Biochemist: The target is an NADPH-dependent FMN reductase from Bacteroidota.

Target sequence: MKIIAFGGSNSQHSINKKLAAYAANQFENGEVEVLDLNDFAMPLFSVDLEKEIGQEPKALAFLKKISEAAILVVSLAENNGNYSAAFKNVFDWASRIEKDVFQHKPMLLLSTSPGPRGGATVSEIARNAFPRYGGDIKASFSLPSFNTNFDVEKGEISNEELKTNLLNLIHSNF

Starting minibinder: SPPPPAQRRFLQKLQRIAERQVVFLQGYLARKQAEARGGDPEAEAQVRQTQRYIAMAEELLREIRAILS

Structure prediction before any mutation:
């Protein structure tokens, strides 16, 4: 069972990439591939640039990766109450090729931040928007206070209640 | 093993799009190569970037064709 996971940011130390990787590895019998949005860096989308160069080759590659998934595990960074610019740009280019960007793949939607809300606002935005673009969100989970609740050295959620809650969501919905 | 039918249909779509994109970029490349021979330094950078785009699209096509074969 192929699991494609990514964090919705291009930070070299993306906390959302770390959370996505951890969550993806909690699936039984999963073959996990963790994407890095830095491998999908593209010029800022514009209709003028699209007319000039056509379909962005990295957006085609991104959609191919999505097509390989049996399950998507996506953890969104929240910048100013919304998506990161890096995620939005990949999404905008990909949507010009295929409106159903997420291709109706079962999705675990995550978010985290250093703050107590854990990206709850961007998570709500995505829950409302992604179904229109082929998103099939089976469960969502926001990890508050990343620096407190995630052990970077071990690569895992360190709070036992939060860990159990995430594991139960995975087992109940996947 | 073969991809599921829905994935196969989507990969066939990507193949057609990538094939058209390579042709489009080859035409764009030829125009930028002509501009670069005319001494336009921005065209020289565009030539290199377009060559990278074509290489990426062709690699993607090889991967897709292998899956669909």
């Amino acid at each position: 069972m192929k699991i494609i996971a990514f964090g919705g940011s291009n930070s070299q130390h993306s906390i959302n990439k770390k959370l996505a990787a951890y969550a993806a590895n909690q699936f039984e019998n999963g073959e996990v591939e963790v994407l890095d949005l830095n491998d999908f860096a593209m010029p800022l989308f514009s209709v003028d640039l699209e007319k000039e160069i056509g379909q962005e080759p990295k957006a085609l590659a991104f959609l191919k990766k999505i097509s390989e998934a049996a399950i998507l595990v996506v953890s969104l960074a929240e910048n100013n109450g919304n998506y990161s610019a890096a995620f939005k740009n990949v999404f905008d280019w990909a949507s010009r090729i295929e409106k159903d960007v997420f291709q109706h793949k079962p999705m675990l939607l995550l978010s985290t931040s250093p703050g107590p809300r854990g990206g709850a606002t961007v998570s709500e935005i995505a829950r409302n928007a992604f179904p229109r673009y082929g998103g099939d969100i089976k469960a969502s989970f926001s990890l508050p206070s990343f620096n407190t609740n995630f052990d970077v050295e071990k690569g895992e959620i360190s709070n036992e209640e939060l860990k159990t809650n995430l594991l139960n969501l995975i087992h109940s919905n996947f | 093993s073969p991809p599921p039918p829905a994935q196969r249909r989507f990969l066939q779509k990507l193949q057609r799009i990538a094939e058209r994109q390579v042709v489009f970029l080859q035409g764009y490349l030829a125009r930028k190569q002509a501009e670069a021979r005319g001494g336009d330094p921005e065209a020289e950078a565009q030539v290199r970037q377009t060559q990278r785009y074509i290489a990426m699209a062709e690699e993607l096509l090889r991967e897709i064709r292998a899956i669909l074969s």

Structural biologist: Every structure and binding outcome here is predicted, not measured.

Biochemist: What does the first step, F10Q in helix 1, do?

Structural biologist: Predicted binding is weaker. The binder's Phe10 rests against the target's Leu63, Ser67, Glu98 and Gln103. Glutamine keeps only Ser67 and Gln103, so the ring's broad surface probably matters. Phenylalanine stays.

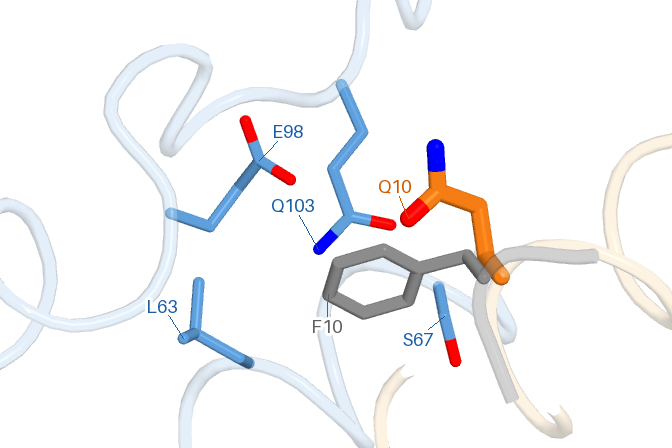
F10Q is shown with the old side chain gray, the new one orange, and target Leu63, Ser67, Glu98 and Gln103 blue. Dashes in these pictures mark polar contacts in a single prediction; the text goes by what most predictions agree on, which may be fewer bonds.

Biochemist: And M56E, in helix 2?

Structural biologist: That is a predicted gain. The binder's Met56 lies against target Pro57 and Lys58. Glutamate makes a salt bridge with Lys58, which seems to outweigh the like charge of the target's own Glu56 nearby. This becomes the best design so far, and the basis for comparison.

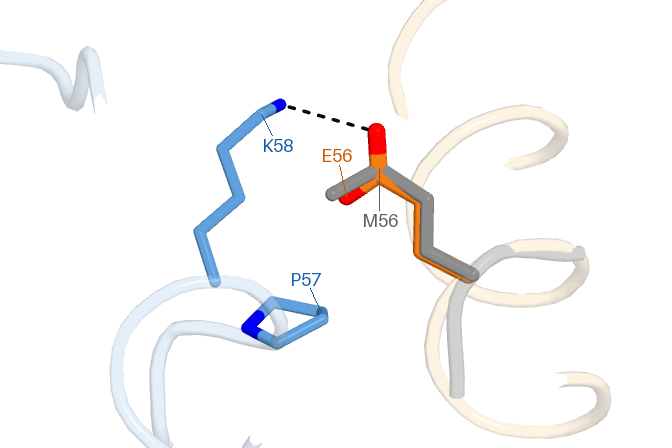
M56E is shown with target Pro57 and Lys58.

Biochemist: What about L11N, in helix 1?

Structural biologist: Computed binding goes down sharply, so leucine stays. Either side chain only grazes target Lys64 and Ser67, and the contacts don't explain the drop. Asparagine's poor fit in helices may contribute.

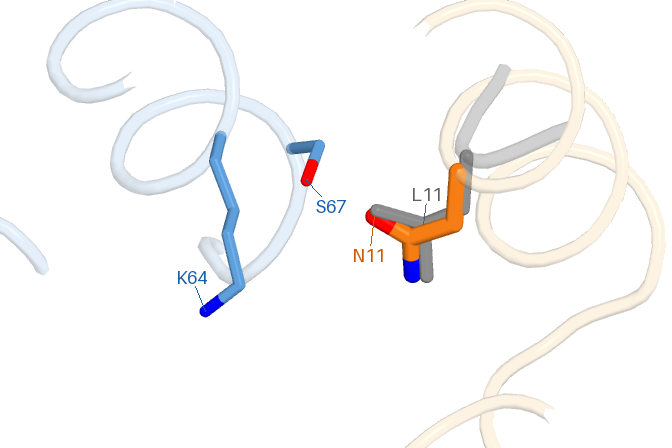
L11N appears beside target Lys64 and Ser67.

Biochemist: Further along that helix, how does Y28R fare?

Structural biologist: Predicted affinity is about the same. The binder's Tyr28 leans on target Glu52 and hydrogen-bonds to it. Arginine offers a salt bridge and a hydrogen bond to that residue's backbone, apparently an even trade. The substitution is not kept.

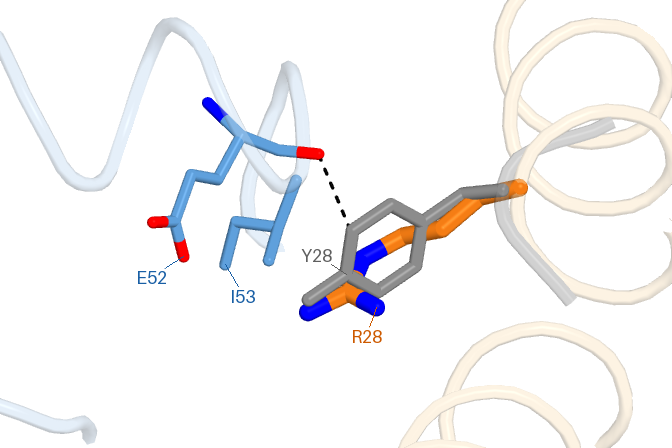
Y28R is drawn with target Glu52 and Ile53.

Biochemist: What happens with A57L, in helix 2?

Structural biologist: Computed binding holds level. The binder's Ala57 already touches target Pro57, and leucine does likewise. The extra bulk seems to add little, so alanine remains.

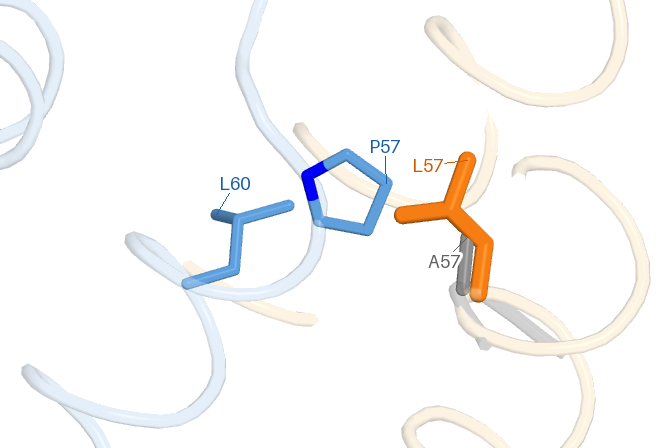
A57L is shown near target Pro57 and Leu60.

Biochemist: And L14D, in helix 1?

Structural biologist: It brings a large predicted loss and is dropped. The binder's Leu14 nestles against target Leu63 and Lys64. The aspartate variant cannot be placed reliably, so its contacts are unknown, but putting a charge in a greasy spot is plausibly costly.

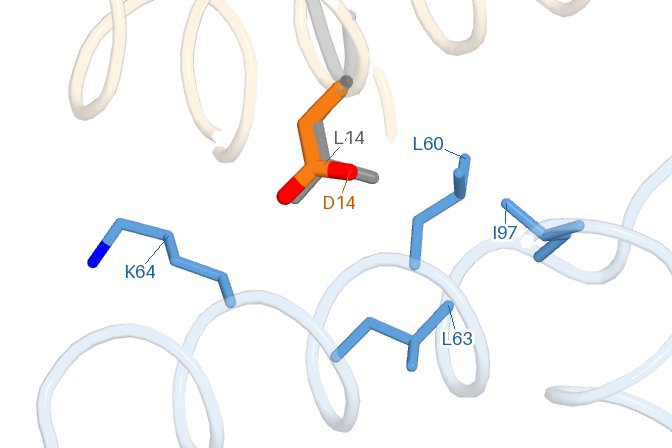
L14D is laid onto the earlier design's pose, with target Leu60, Leu63, Lys64 and Ile97.

Biochemist: Back at binder position 10, what does F10N do?

Structural biologist: It underperforms in silico. Asparagine hydrogen-bonds to target Gln103 but gives up the ring's packing across Leu63, Ser67, Glu98 and Gln103. That polar link apparently cannot replace the lost surface, so the binder keeps Phe10.

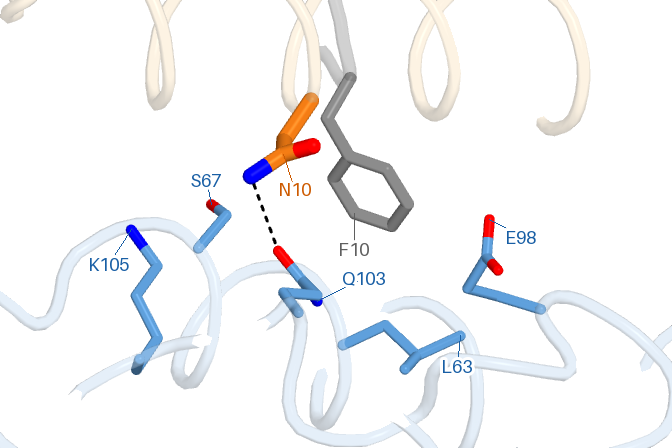
F10N appears with target Leu63, Ser67, Glu98, Gln103 and Lys105.

Biochemist: How about L60D, in helix 2?

Structural biologist: Predicted affinity is far lower, and leucine stays. The binder's Leu60 spans the target's Leu60, Ala61 and Lys64, whereas aspartate reaches only the target's Leu60. A short, charged side chain probably pays to shed water against this largely nonpolar patch.

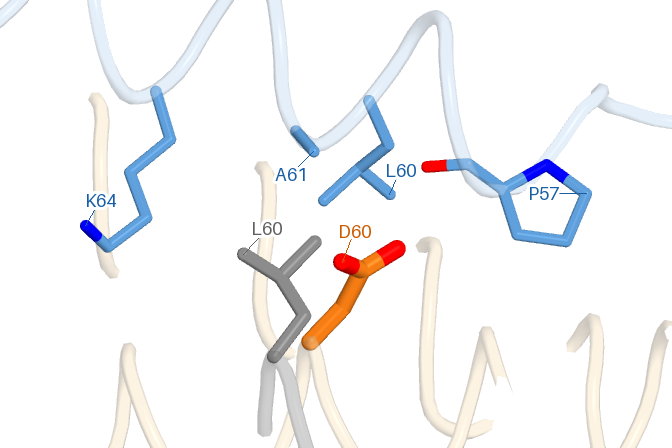
L60D is drawn with target Pro57, Leu60, Ala61 and Lys64.

Biochemist: What comes of Q21L, in helix 1?

Structural biologist: Predicted binding is much weaker, so it is set aside. The binder's Gln21 hydrogen-bonds to the backbone of target Ile53 and Gln55. Leucine still touches target Gly54 and Gln55 but cannot make those bonds, a likely cause. The salt bridge from binder Glu56 to target Lys58 also disappears.

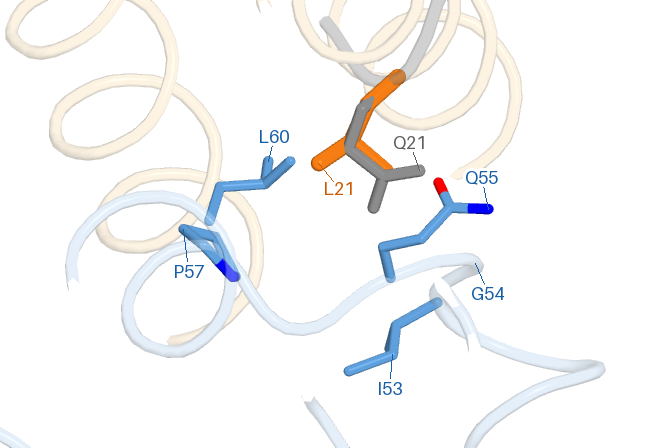
Q21L is shown with target Ile53, Gly54, Gln55, Pro57 and Leu60.

Biochemist: And Q21N at the same position?

Structural biologist: This step is a predicted loss, though a smaller one. Asparagine keeps the backbone hydrogen bond to target Gln55 but misses Ile53, and binder Tyr28 loses its hydrogen bond to target Glu52. Both the amide and its reach seem to matter, so glutamine remains.

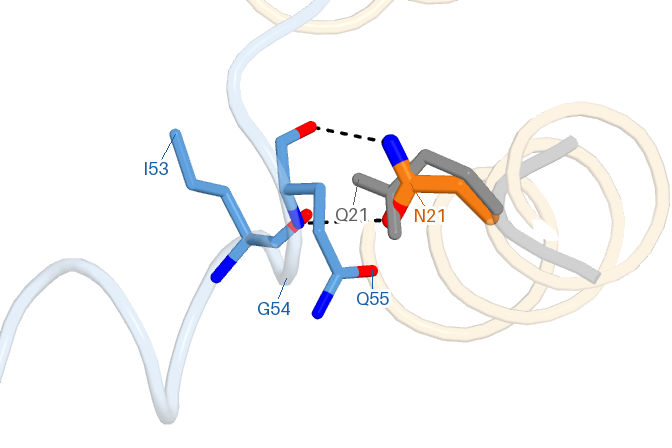
Q21N appears beside target Ile53, Gly54 and Gln55.

Biochemist: What does L60F do?

Structural biologist: Computed binding goes down. Phenylalanine meets target Leu60, Ala61 and Lys64 just as leucine does, so the contacts give no clear reason. Leucine may simply fit the space better, and it is retained.

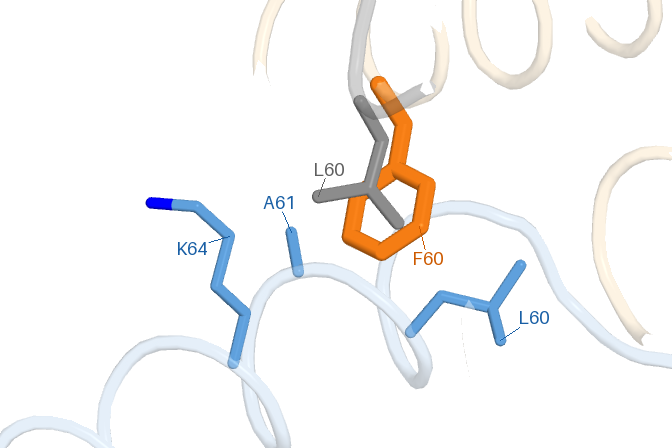
L60F is drawn with target Leu60, Ala61 and Lys64.

Biochemist: How does F10L compare with the best design so far?

Structural biologist: Its predicted affinity is lower. Leucine touches target Ser67 and Gln103 but loses Leu63 and Glu98, as glutamine does. Hydrophobicity alone appears insufficient without the ring's reach, so phenylalanine stays.

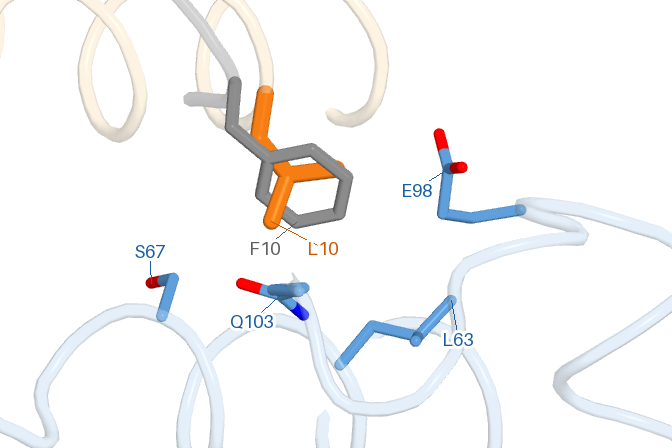
F10L is shown with target Leu63, Ser67, Glu98 and Gln103.

Biochemist: And Q7L, early in helix 1?

Structural biologist: That substitution underperforms in silico and is not kept. Both side chains lie against target Ser67, leaving the result unexplained by contacts. A polar residue may better suit this end of the interface.

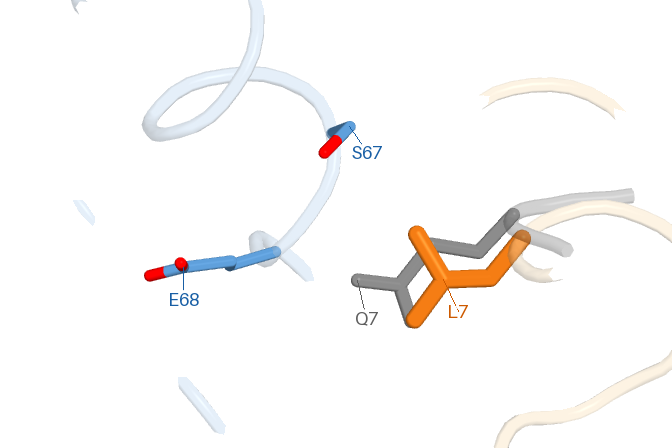
Q7L appears with target Ser67 and Glu68.

Biochemist: What about L11V?

Structural biologist: Predicted binding is weaker, though less so than with asparagine. Leucine brushes target Lys64 and Ser67, and valine only Ser67, which explains little. Both replacements favor helices less than leucine, so the binder's Leu11, which stays, may support the fold.

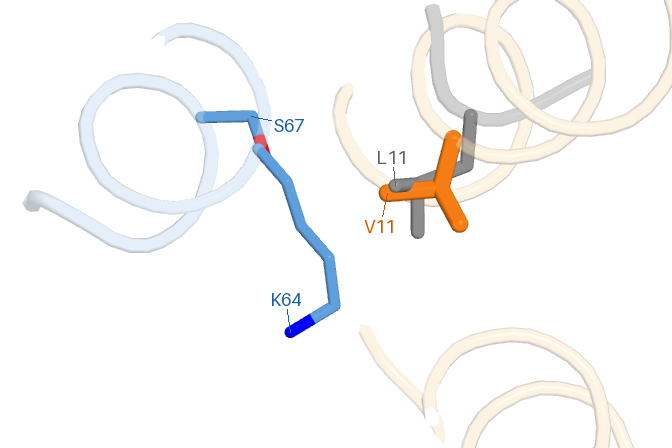
L11V is drawn beside target Lys64 and Ser67.

Biochemist: Toward the end of helix 2, what does I64Y do?

Structural biologist: The predicted loss is large, so isoleucine remains. Either residue touches target Lys64, but with tyrosine the binder's Leu60 loses that lysine and meets target Pro57. The bulky ring may disturb the neighboring packing.

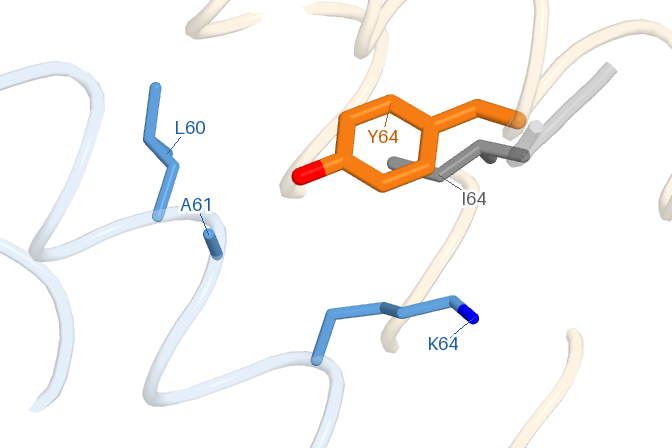
I64Y is shown with target Leu60, Ala61 and Lys64.

Biochemist: And Y53R, in the same helix?

Structural biologist: Computed binding goes up, and the substitution is kept. In the best design so far, Tyr53 sits against target Ile53 and Pro57. Arginine preserves those contacts and adds a salt bridge to the target's Glu56. Its long stem probably stands in for the ring while its tip complements the charge.

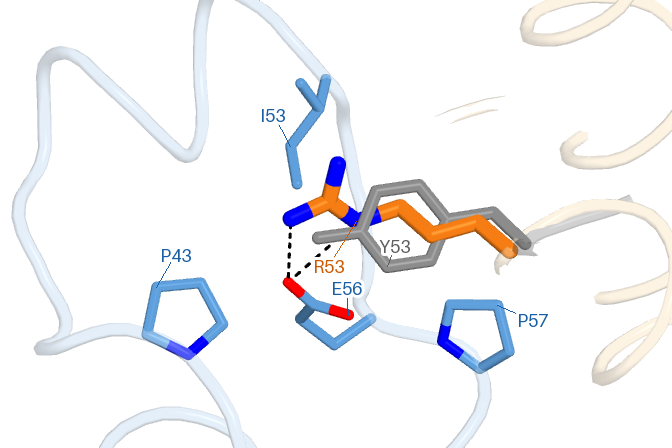
Y53R appears with target Pro43, Ile53, Glu56 and Pro57.

Biochemist: Which design is best overall?

Structural biologist: The one carrying M56E+Y53R. Its predicted binding is far stronger than the starting design's, and its interface is modelled with confidence.

Final sequence: SPPPPAQRRFLQKLQRIAERQVVFLQGYLARKQAEARGGDPEAEAQVRQTQRRIAEAEELLREIRAILS

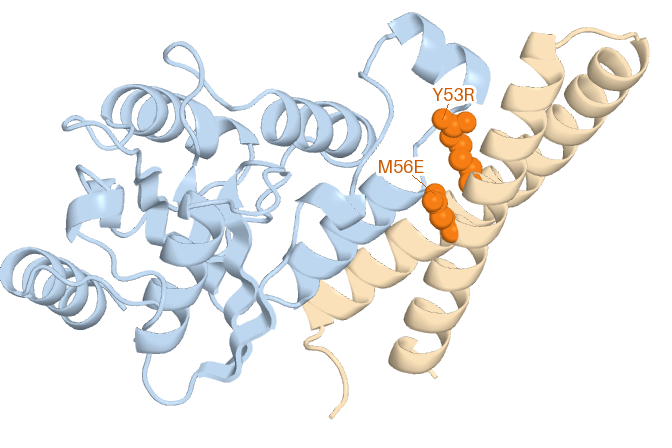
The whole final complex shows the target in pale blue and the binder in pale orange, with the M56E+Y53R side chains as orange spheres.

Biochemist: So what does this target want from a binder?

Structural biologist: The predictions favor a fitted hydrophobic center with matching polar groups around it. On the binder, Phe10 supplies a broad ring, while Leu14, Leu60 and Ile64 supply aliphatic surface against the target helix bearing Leu60, Leu63 and Lys64. Binder Gln21 provides an amide long enough to reach the backbone of target Ile53 and Gln55.

Both predicted gains come with new salt bridges: binder Arg53 to target Glu56, and binder Glu56 to target Lys58. Binder Lys13 and Glu63 also pair with target Glu98 and Lys64, respectively, and binder Ile17 and Phe24 add packing, though no step tests these positions.

The binder tolerates arginine at 28 and leucine at 57 without predicted benefit. The predictions favor keeping its Gln7 and Leu11, and avoiding aspartate at 14 or 60, aromatic bulk at 60 or 64, smaller side chains at 10, and a shorter or nonpolar one at 21.